Q: How can a binder grip a site made mostly of loops, where prolines and other nonpolar side chains mingle with charged groups and exposed backbone? The target is the glutathione-dependent formaldehyde-activating protein GFA from Alphaproteobacteria, and the binder is a nanobody.

Target: MPANPFNTPPPYEGGCACGAVRYRIEAETIGSRVCHCRICQKAMASPFLAVASFPKKAVTVTGETARWRSSERLWRHFCPKCGSSVTLEPLDGDRLGFPLATLDDPQSINPEMHIWVSAKVPWLMLSDGLPQYPEGSPEPYRTA

Starting nanobody: EVQLVESGGGLVQAGGSLRLSCVASGITVSNYILAWYRQPPGNERDWVATIYLDRIKYADSVKGRFTVSRDNAKNTLYLQMNSLEPEDTATYYCWDRNNRIWGQGTLVTVSS

Folding the sequences together gives this model.
């Protein structure tokens, strides 16, 4: 998988707001997107979730997380001390998602698309020119 | 279905110029993350340039000599190659990062 040259090269580091959960990632992102779905909005208490995916084998997480099953297909991990959402873990894959806002440098990875724009809040205007999908992303993002 | 078809390769003398084309279908070249790669004979594919919205980045080895552009009406990405050197000899590929699709490639041979 070729790297996105507009991203900084790995490694990436980040964690929760209080510092109790930290992660380090030794690989290029599989891809990055902005999700506007209602579950992401509620889980993040925000208009959207900007997230990047990585191979599980490239990730080291320290500190304890709590988790909840937000759908049949997804665990969401958060810091039980401060509440920060830290990791999205699909059941059907070998990848993990990380909210860009939890990176030590949130500008290190650029989103590549918007998904679930059918649920986007109407007072948020998108002007970045990225592809917009009414629902889920196209292959291969769906299957990974 | 997304497809990328490269053309414009050929034999050229050192110091010469070529323009490669990548005609896209199933996507719009204006807002997808598109790139040029090249594979020298017997070597791995090397990054040449990427275009992302209004931003373009080039590999150091081609900066100043190669220019990426697009024509939205023709849904085509271009690579203008000037001041060609024998080291530029390679098969050149168009890449769509959003869909993970490669074109079939077009061969460029630069003779000294």
């Amino acid at each position: 998988m070729p790297a996105n040259p507009f991203n900084t090269p790995p490694p990436y580091e980040g964690g929760c707001a209080c510092g109790a959960v930290r992660y380090r990632i030794e690989a290029e992102t599989i891809g990055s997107r902005v999700c506007h779905c209602r579950i992401c909005q509620k889980a993040m208490a925000s208009p959207f979730l900007a997230v990047a995916s990585f191979p599980k084998k490239a990730v080291t997480v320290t500190g304890e997380t709590a988790r909840w099953r937000s759908s049949e297909r997804l665990w969401r991990h958060f810091c039980p001390k401060c509440g920060s959402s830290v990791t999205l873990e699909p059941l059907d894959g070998d990848r993990l998602g990380f909210p860009l806002a939890t990176l030590d440098d949130p500008q290190s990875i650029n989103p590549e698309m918007h998904i679930w724009v059918s649920a986007k809040v109407p007072w948020l205007m998108l002007s970045d020119g990225l592809p917009q999908y009414p629902e889920g992303s196209p292959e291969p993002y769906r299957t990974a | 279905e997304v497809q990328l078809v490269e053309s414009g390769g050929g034999l050229v003398q050192a110091g010469g110029s070529l323009r490669l084309s990548c005609v896209a279908s199933g996507i719009t070249v204006s807002n997808y993350i598109l790139a040029w790669y090249r594979q020298p004979p017997g070597n791995e594919r090397d990054w040449v340039a990427t275009i992302y919205l209004d931003r373009i980045k080039y590999a150091d080895s081609v900066k100043g000599r190669f220019t990426v552009s697009r024509d939205n009406a023709k849904n085509t990405l271009y690579l203008q190659m000037n001041s060609l050197e024998p080291e530029d000899t390679a098969t050149y590929y168009c890449w769509d990062r959003n869909n993970r699709i490669w074109g079939q490639g077009t061969l460029v041979t630069v003779s000294s």

A: It has to cover nonpolar surface while finding partners for the polar groups it buries. All structures and binding effects here are computed, not measured. Numbering is sequential along each chain, and each variant mutates the baseline, the best nanobody so far.

Q: What does Asn31Leu do in CDR1?

A: Predicted affinity decreases sharply. Asn31 rests against target Pro131, whereas the leucine variant cannot be placed reliably. The polar amide may matter at this spot.

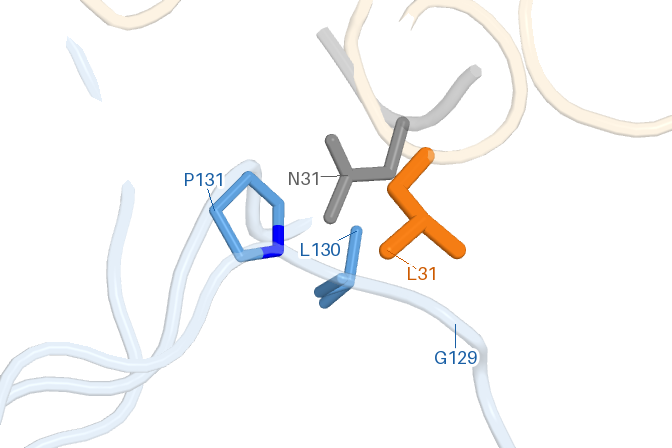
Asn31Leu beside target Gly129, Leu130 and Pro131, with the old side chain gray, the new one orange and target residues blue. The close-ups each come from a single predicted structure, whose polar contacts are dashed; the text goes by what most predictions agree on, which may be fewer bonds.

Q: And Asn98Gly, in CDR3?

A: It is inferior by the score. Asn98 hydrogen-bonds to the backbone of target Glu112. Glycine loses that bond and only grazes target Met113, Tyr133 and Tyr141, so little replaces it.

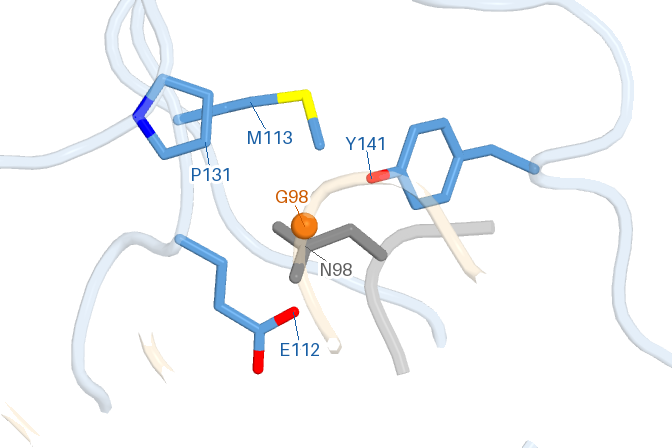
Asn98Gly with target Glu112, Met113, Pro131 and Tyr141.

Q: What about its neighbor, Asn99Met?

A: Predicted affinity increases, and this becomes the baseline. Asn99 merely brushes target Pro138 and Glu139, while methionine lies against Pro138, a plausible match of nonpolar surfaces. Binder Arg100 also reaches target Ala144, though binder Arg97 loses a backbone hydrogen bond to target Thr29.

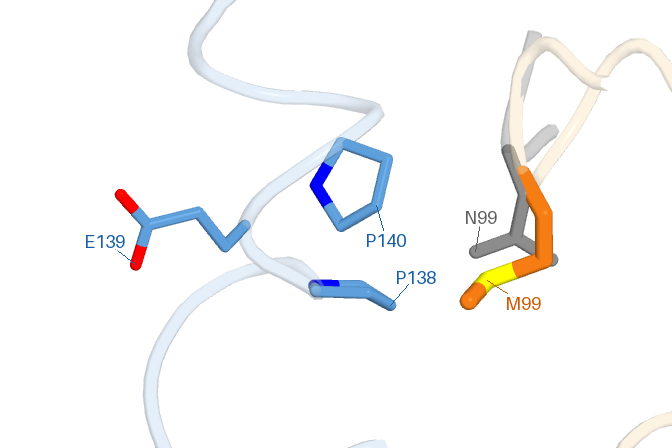
Asn99Met with target Pro138, Glu139 and Pro140.

Q: How does Lys57Thr fare in CDR2?

A: By the score, it is far inferior. Both residues touch target Pro5 and Phe6, but only lysine hydrogen-bonds to the Pro5 backbone; threonine is probably too short. Binder Arg100 also loses target Ala144.

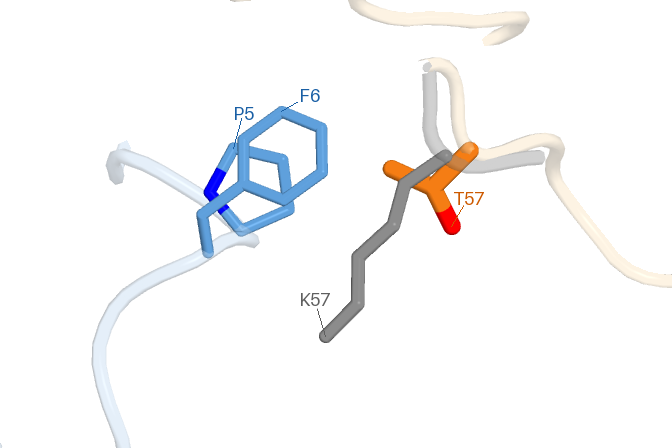
Lys57Thr with target Pro5 and Phe6.

Q: And Tyr52Lys, in the same loop?

A: Predicted affinity decreases. Lysine keeps tyrosine's contact with target Phe6 and a hydrogen bond to the target's Pro111 backbone, but gives up target Asn110 and Leu130. A slender chain apparently covers less than the ring does.

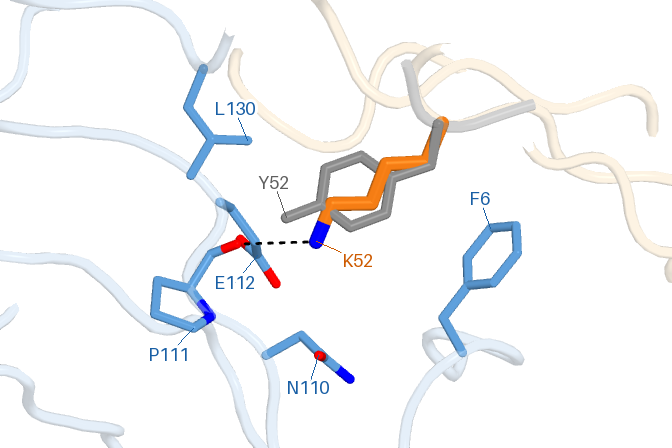
Tyr52Lys with target Phe6, Asn110, Pro111 and Leu130.

Q: What happens with Asn31Asp?

A: A large decrease in predicted affinity follows, with no dependable binding arrangement. In this baseline, Asn31 touches target Pro131 and hydrogen-bonds to the target's Gly129 backbone. Charged aspartate, like leucine, lacks the amide donor, which may explain both results.

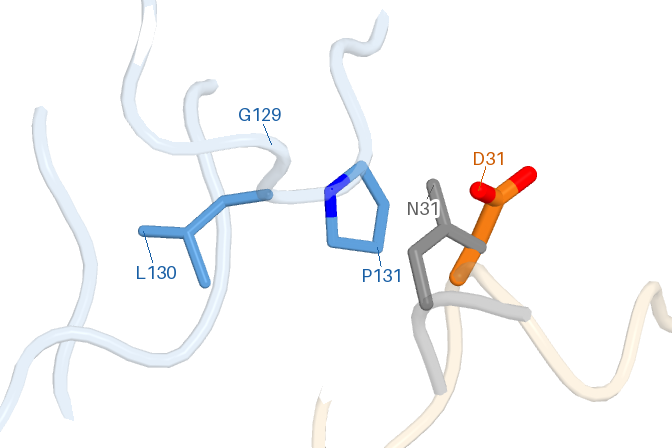
Asn31Asp laid onto the earlier design's pose, near target Gly129 and Pro131.

Q: How about Asn31Gln/Tyr52Asn?

A: The pair is inferior by the score. Glutamine preserves both contacts of Asn31, and binder Arg97 gains target Met1. Asn52 retains only target Phe6, losing Asn110, Leu130 and the Pro111 hydrogen bond. That points toward position 52, though neither mutation is tested alone.

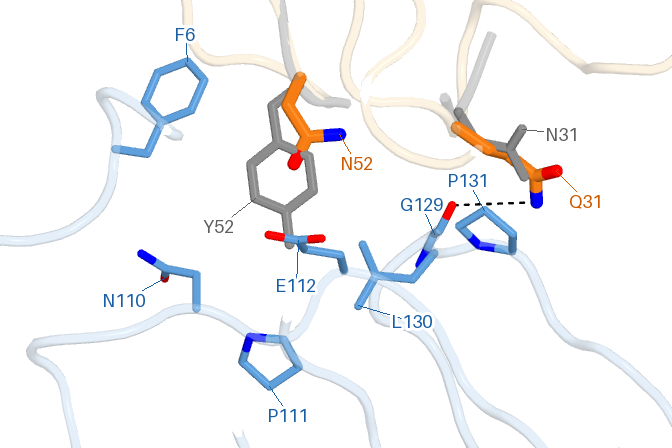
Asn31Gln/Tyr52Asn with target Phe6, Asn110, Pro111, Gly129, Leu130 and Pro131.

Q: And Tyr52Phe/Arg97His?

A: Predicted affinity decreases greatly. Phenylalanine keeps target Phe6 and Leu130 but loses Asn110 and the Pro111 hydrogen bond. Histidine trades arginine's salt bridge with target Glu112 for a hydrogen bond and loses the bond to the target's Pro2 backbone. Binder Asn31, Leu53 and Arg100 also shed contacts. The two mutations' effects cannot be separated.

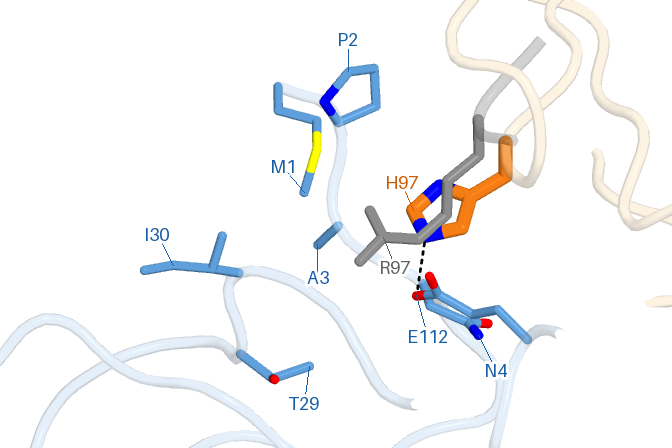
Arg97His with target Pro2, Asn4, Thr29, Ile30 and Glu112.

Q: What does Tyr32His do in CDR1?

A: It is superior by the score and is carried forward. Local contacts do not explain this: tyrosine lies against target Pro131 and hydrogen-bonds to target Tyr133, while histidine scarcely reaches either. Binder Arg97, however, gains backbone hydrogen bonds to target Thr29 and Ile30, so the benefit may be indirect.

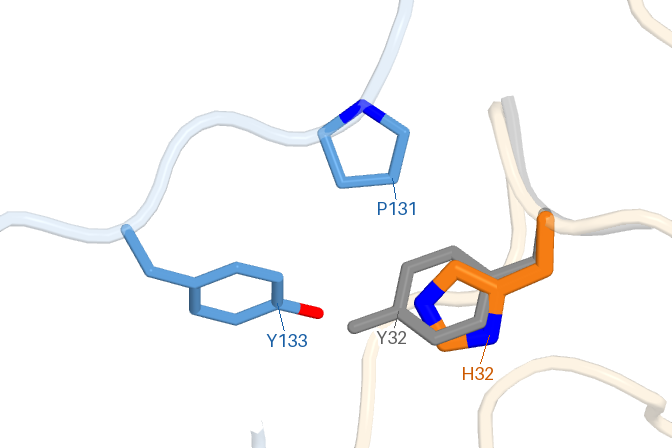
Tyr32His with target Pro131 and Tyr133.

Q: What if position 99 reverts, with Met99Asn?

A: Predicted affinity decreases steeply. Methionine now covers target Pro138 and Pro140, whereas asparagine just skims Pro138. Binder Asn31 also loses its bond to target Gly129. The comparison in both directions suggests these prolines suit a longer, nonpolar partner.

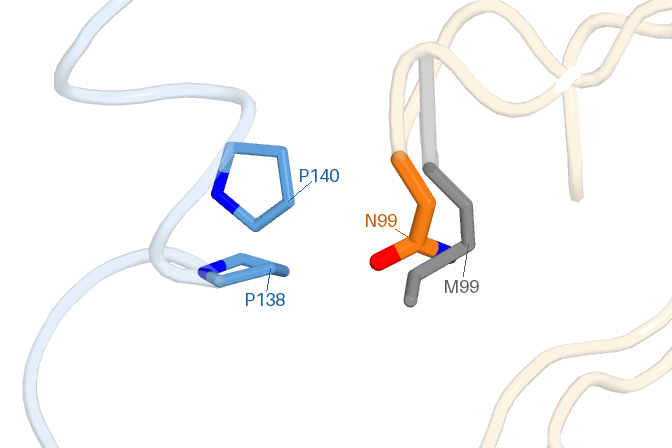
Met99Asn with target Pro138 and Pro140.

Q: How does Thr50Trp turn out in CDR2?

A: This variant is inferior by the score. Threonine touches target Pro5 and Phe6; tryptophan adds Pro2, Ala3 and Asn4, while binder Arg97 loses target Asn4. The bulky ring may crowd the target's N-terminal segment despite touching more of it.

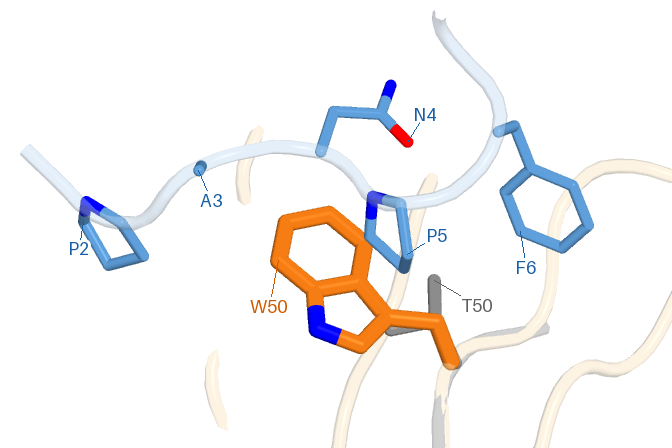
Thr50Trp with target Pro2 through Phe6.

Q: And Thr50Asn?

A: Here predicted affinity decreases by a wide margin. Asparagine touches the same target Pro5 and Phe6, so the contacts leave this unexplained. Threonine's compact, branched shape may fit better than either replacement.

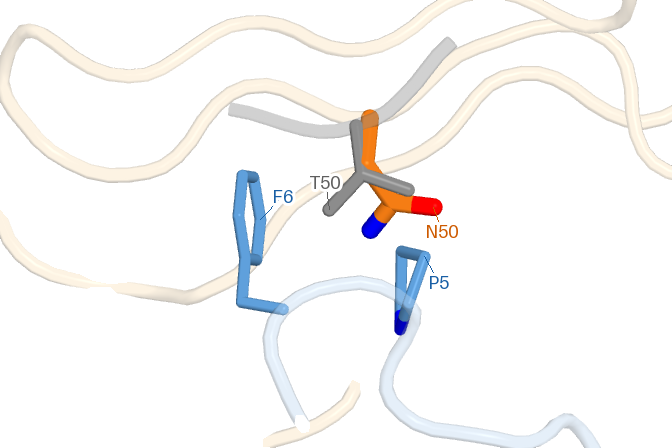
Thr50Asn with target Pro5 and Phe6.

Q: What comes of Arg97Ser in CDR3?

A: It is far inferior by the score, and its placement is uncertain. Arginine forms a salt bridge with target Glu112, touches target Asn4 and hydrogen-bonds to the target backbone at Pro2, Thr29 and Ile30. Serine presumably lacks the reach and charge to tie these segments together.

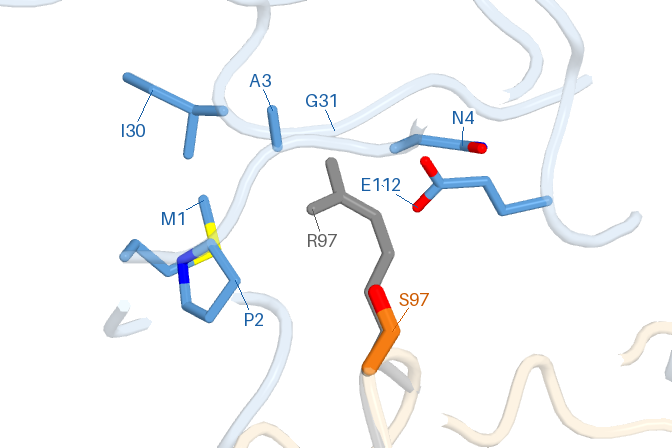
Arg97Ser laid onto the earlier design's pose, near target Pro2, Asn4, Ile30 and Glu112.

Q: What about Ile33Pro/Tyr52Arg?

A: Predicted affinity decreases drastically, and no trustworthy complex emerges. In the baseline, Ile33 leans on target Glu112, while Tyr52 engages target Phe6, Asn110, Pro111 and Leu130. Proline could distort CDR1, or arginine could suit the tyrosine's spot poorly; either or both may be responsible.

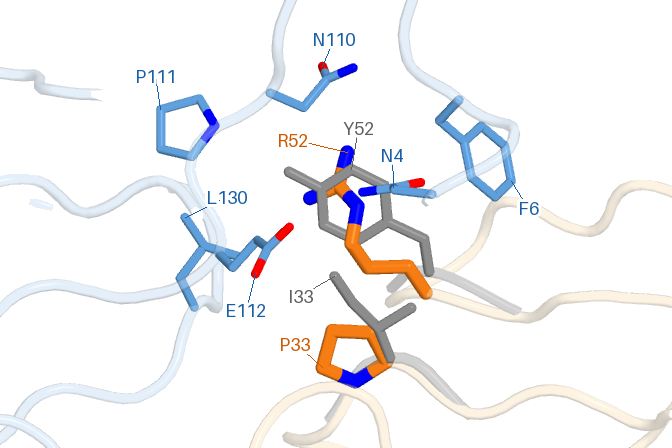
Ile33Pro/Tyr52Arg laid onto the earlier design's pose, near target Phe6, Asn110, Glu112 and Leu130.

Q: And Tyr52Trp/Asn98Met?

A: Predicted affinity increases, making this the baseline. Tryptophan keeps target Phe6, Asn110 and Leu130, and lies against Pro111 instead of hydrogen-bonding to it. Methionine exchanges the bond to target Glu112 for packing against Glu112, Met113 and Pro131. Binder Asn31 loses its bond to target Gly129, and binder Leu53 loses target Leu130. Broader nonpolar coverage may outweigh these losses, but neither mutation can be credited alone.

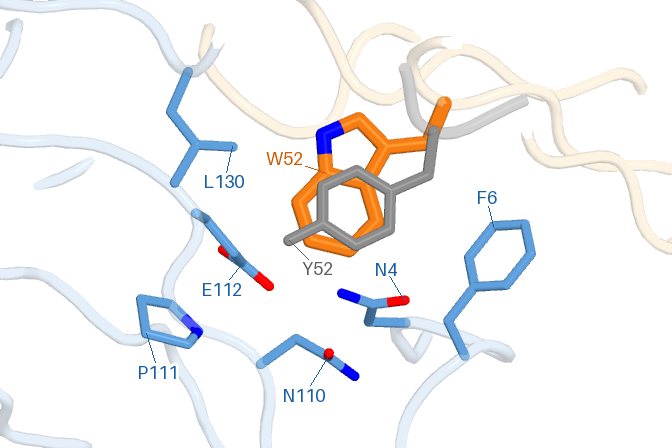
Tyr52Trp with target Phe6, Asn110, Pro111 and Leu130.

Q: Which design is best overall?

A: The one carrying Tyr32His/Tyr52Trp/Asn98Met/Asn99Met. It is far superior to the start by the score, with a confidently predicted interface.

Final nanobody: EVQLVESGGGLVQAGGSLRLSCVASGITVSNHILAWYRQPPGNERDWVATIWLDRIKYADSVKGRFTVSRDNAKNTLYLQMNSLEPEDTATYYCWDRMMRIWGQGTLVTVSS

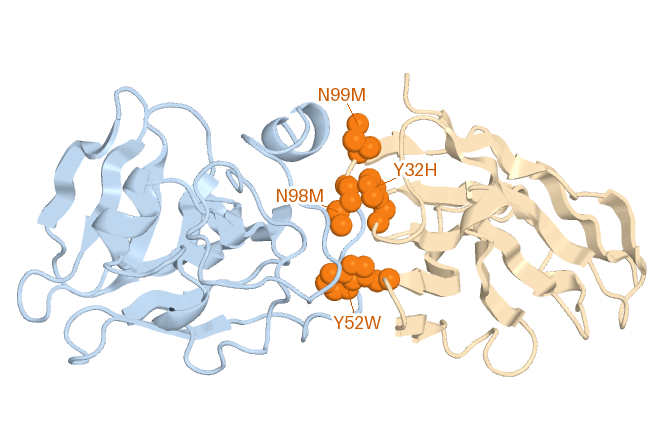
The whole final complex, with the target pale blue, the binder pale orange and side chains that differ from the start as orange spheres.

Q: So what does this target want from a binder?

A: The predictions favor long, positively charged side chains at two anchors: binder Arg97, linking target Glu112 to nearby backbone, and binder Lys57, reaching the target's Pro5 backbone. Around them, they favor methionine at binder position 99 against target Pro138 and Pro140 and, as a pair, a large aromatic at 52 with methionine at 98.

They also favor keeping compact Thr50 and the Asn31 amide on the binder, although the latter's hydrogen bond is absent from the final model. Histidine is preferred to tyrosine at 32, perhaps indirectly. Binder Arg100 holds target Ile30, Pro140, Tyr141 and Ala144, and binder Tyr37, Trp47, Trp95 and Trp102 cradle the target's N-terminus, but their alternatives are untested.

The predictions disfavor shortening the anchors, leucine or aspartate at 31, tryptophan or asparagine at 50, lysine at 52, glycine at 98 and asparagine at 99.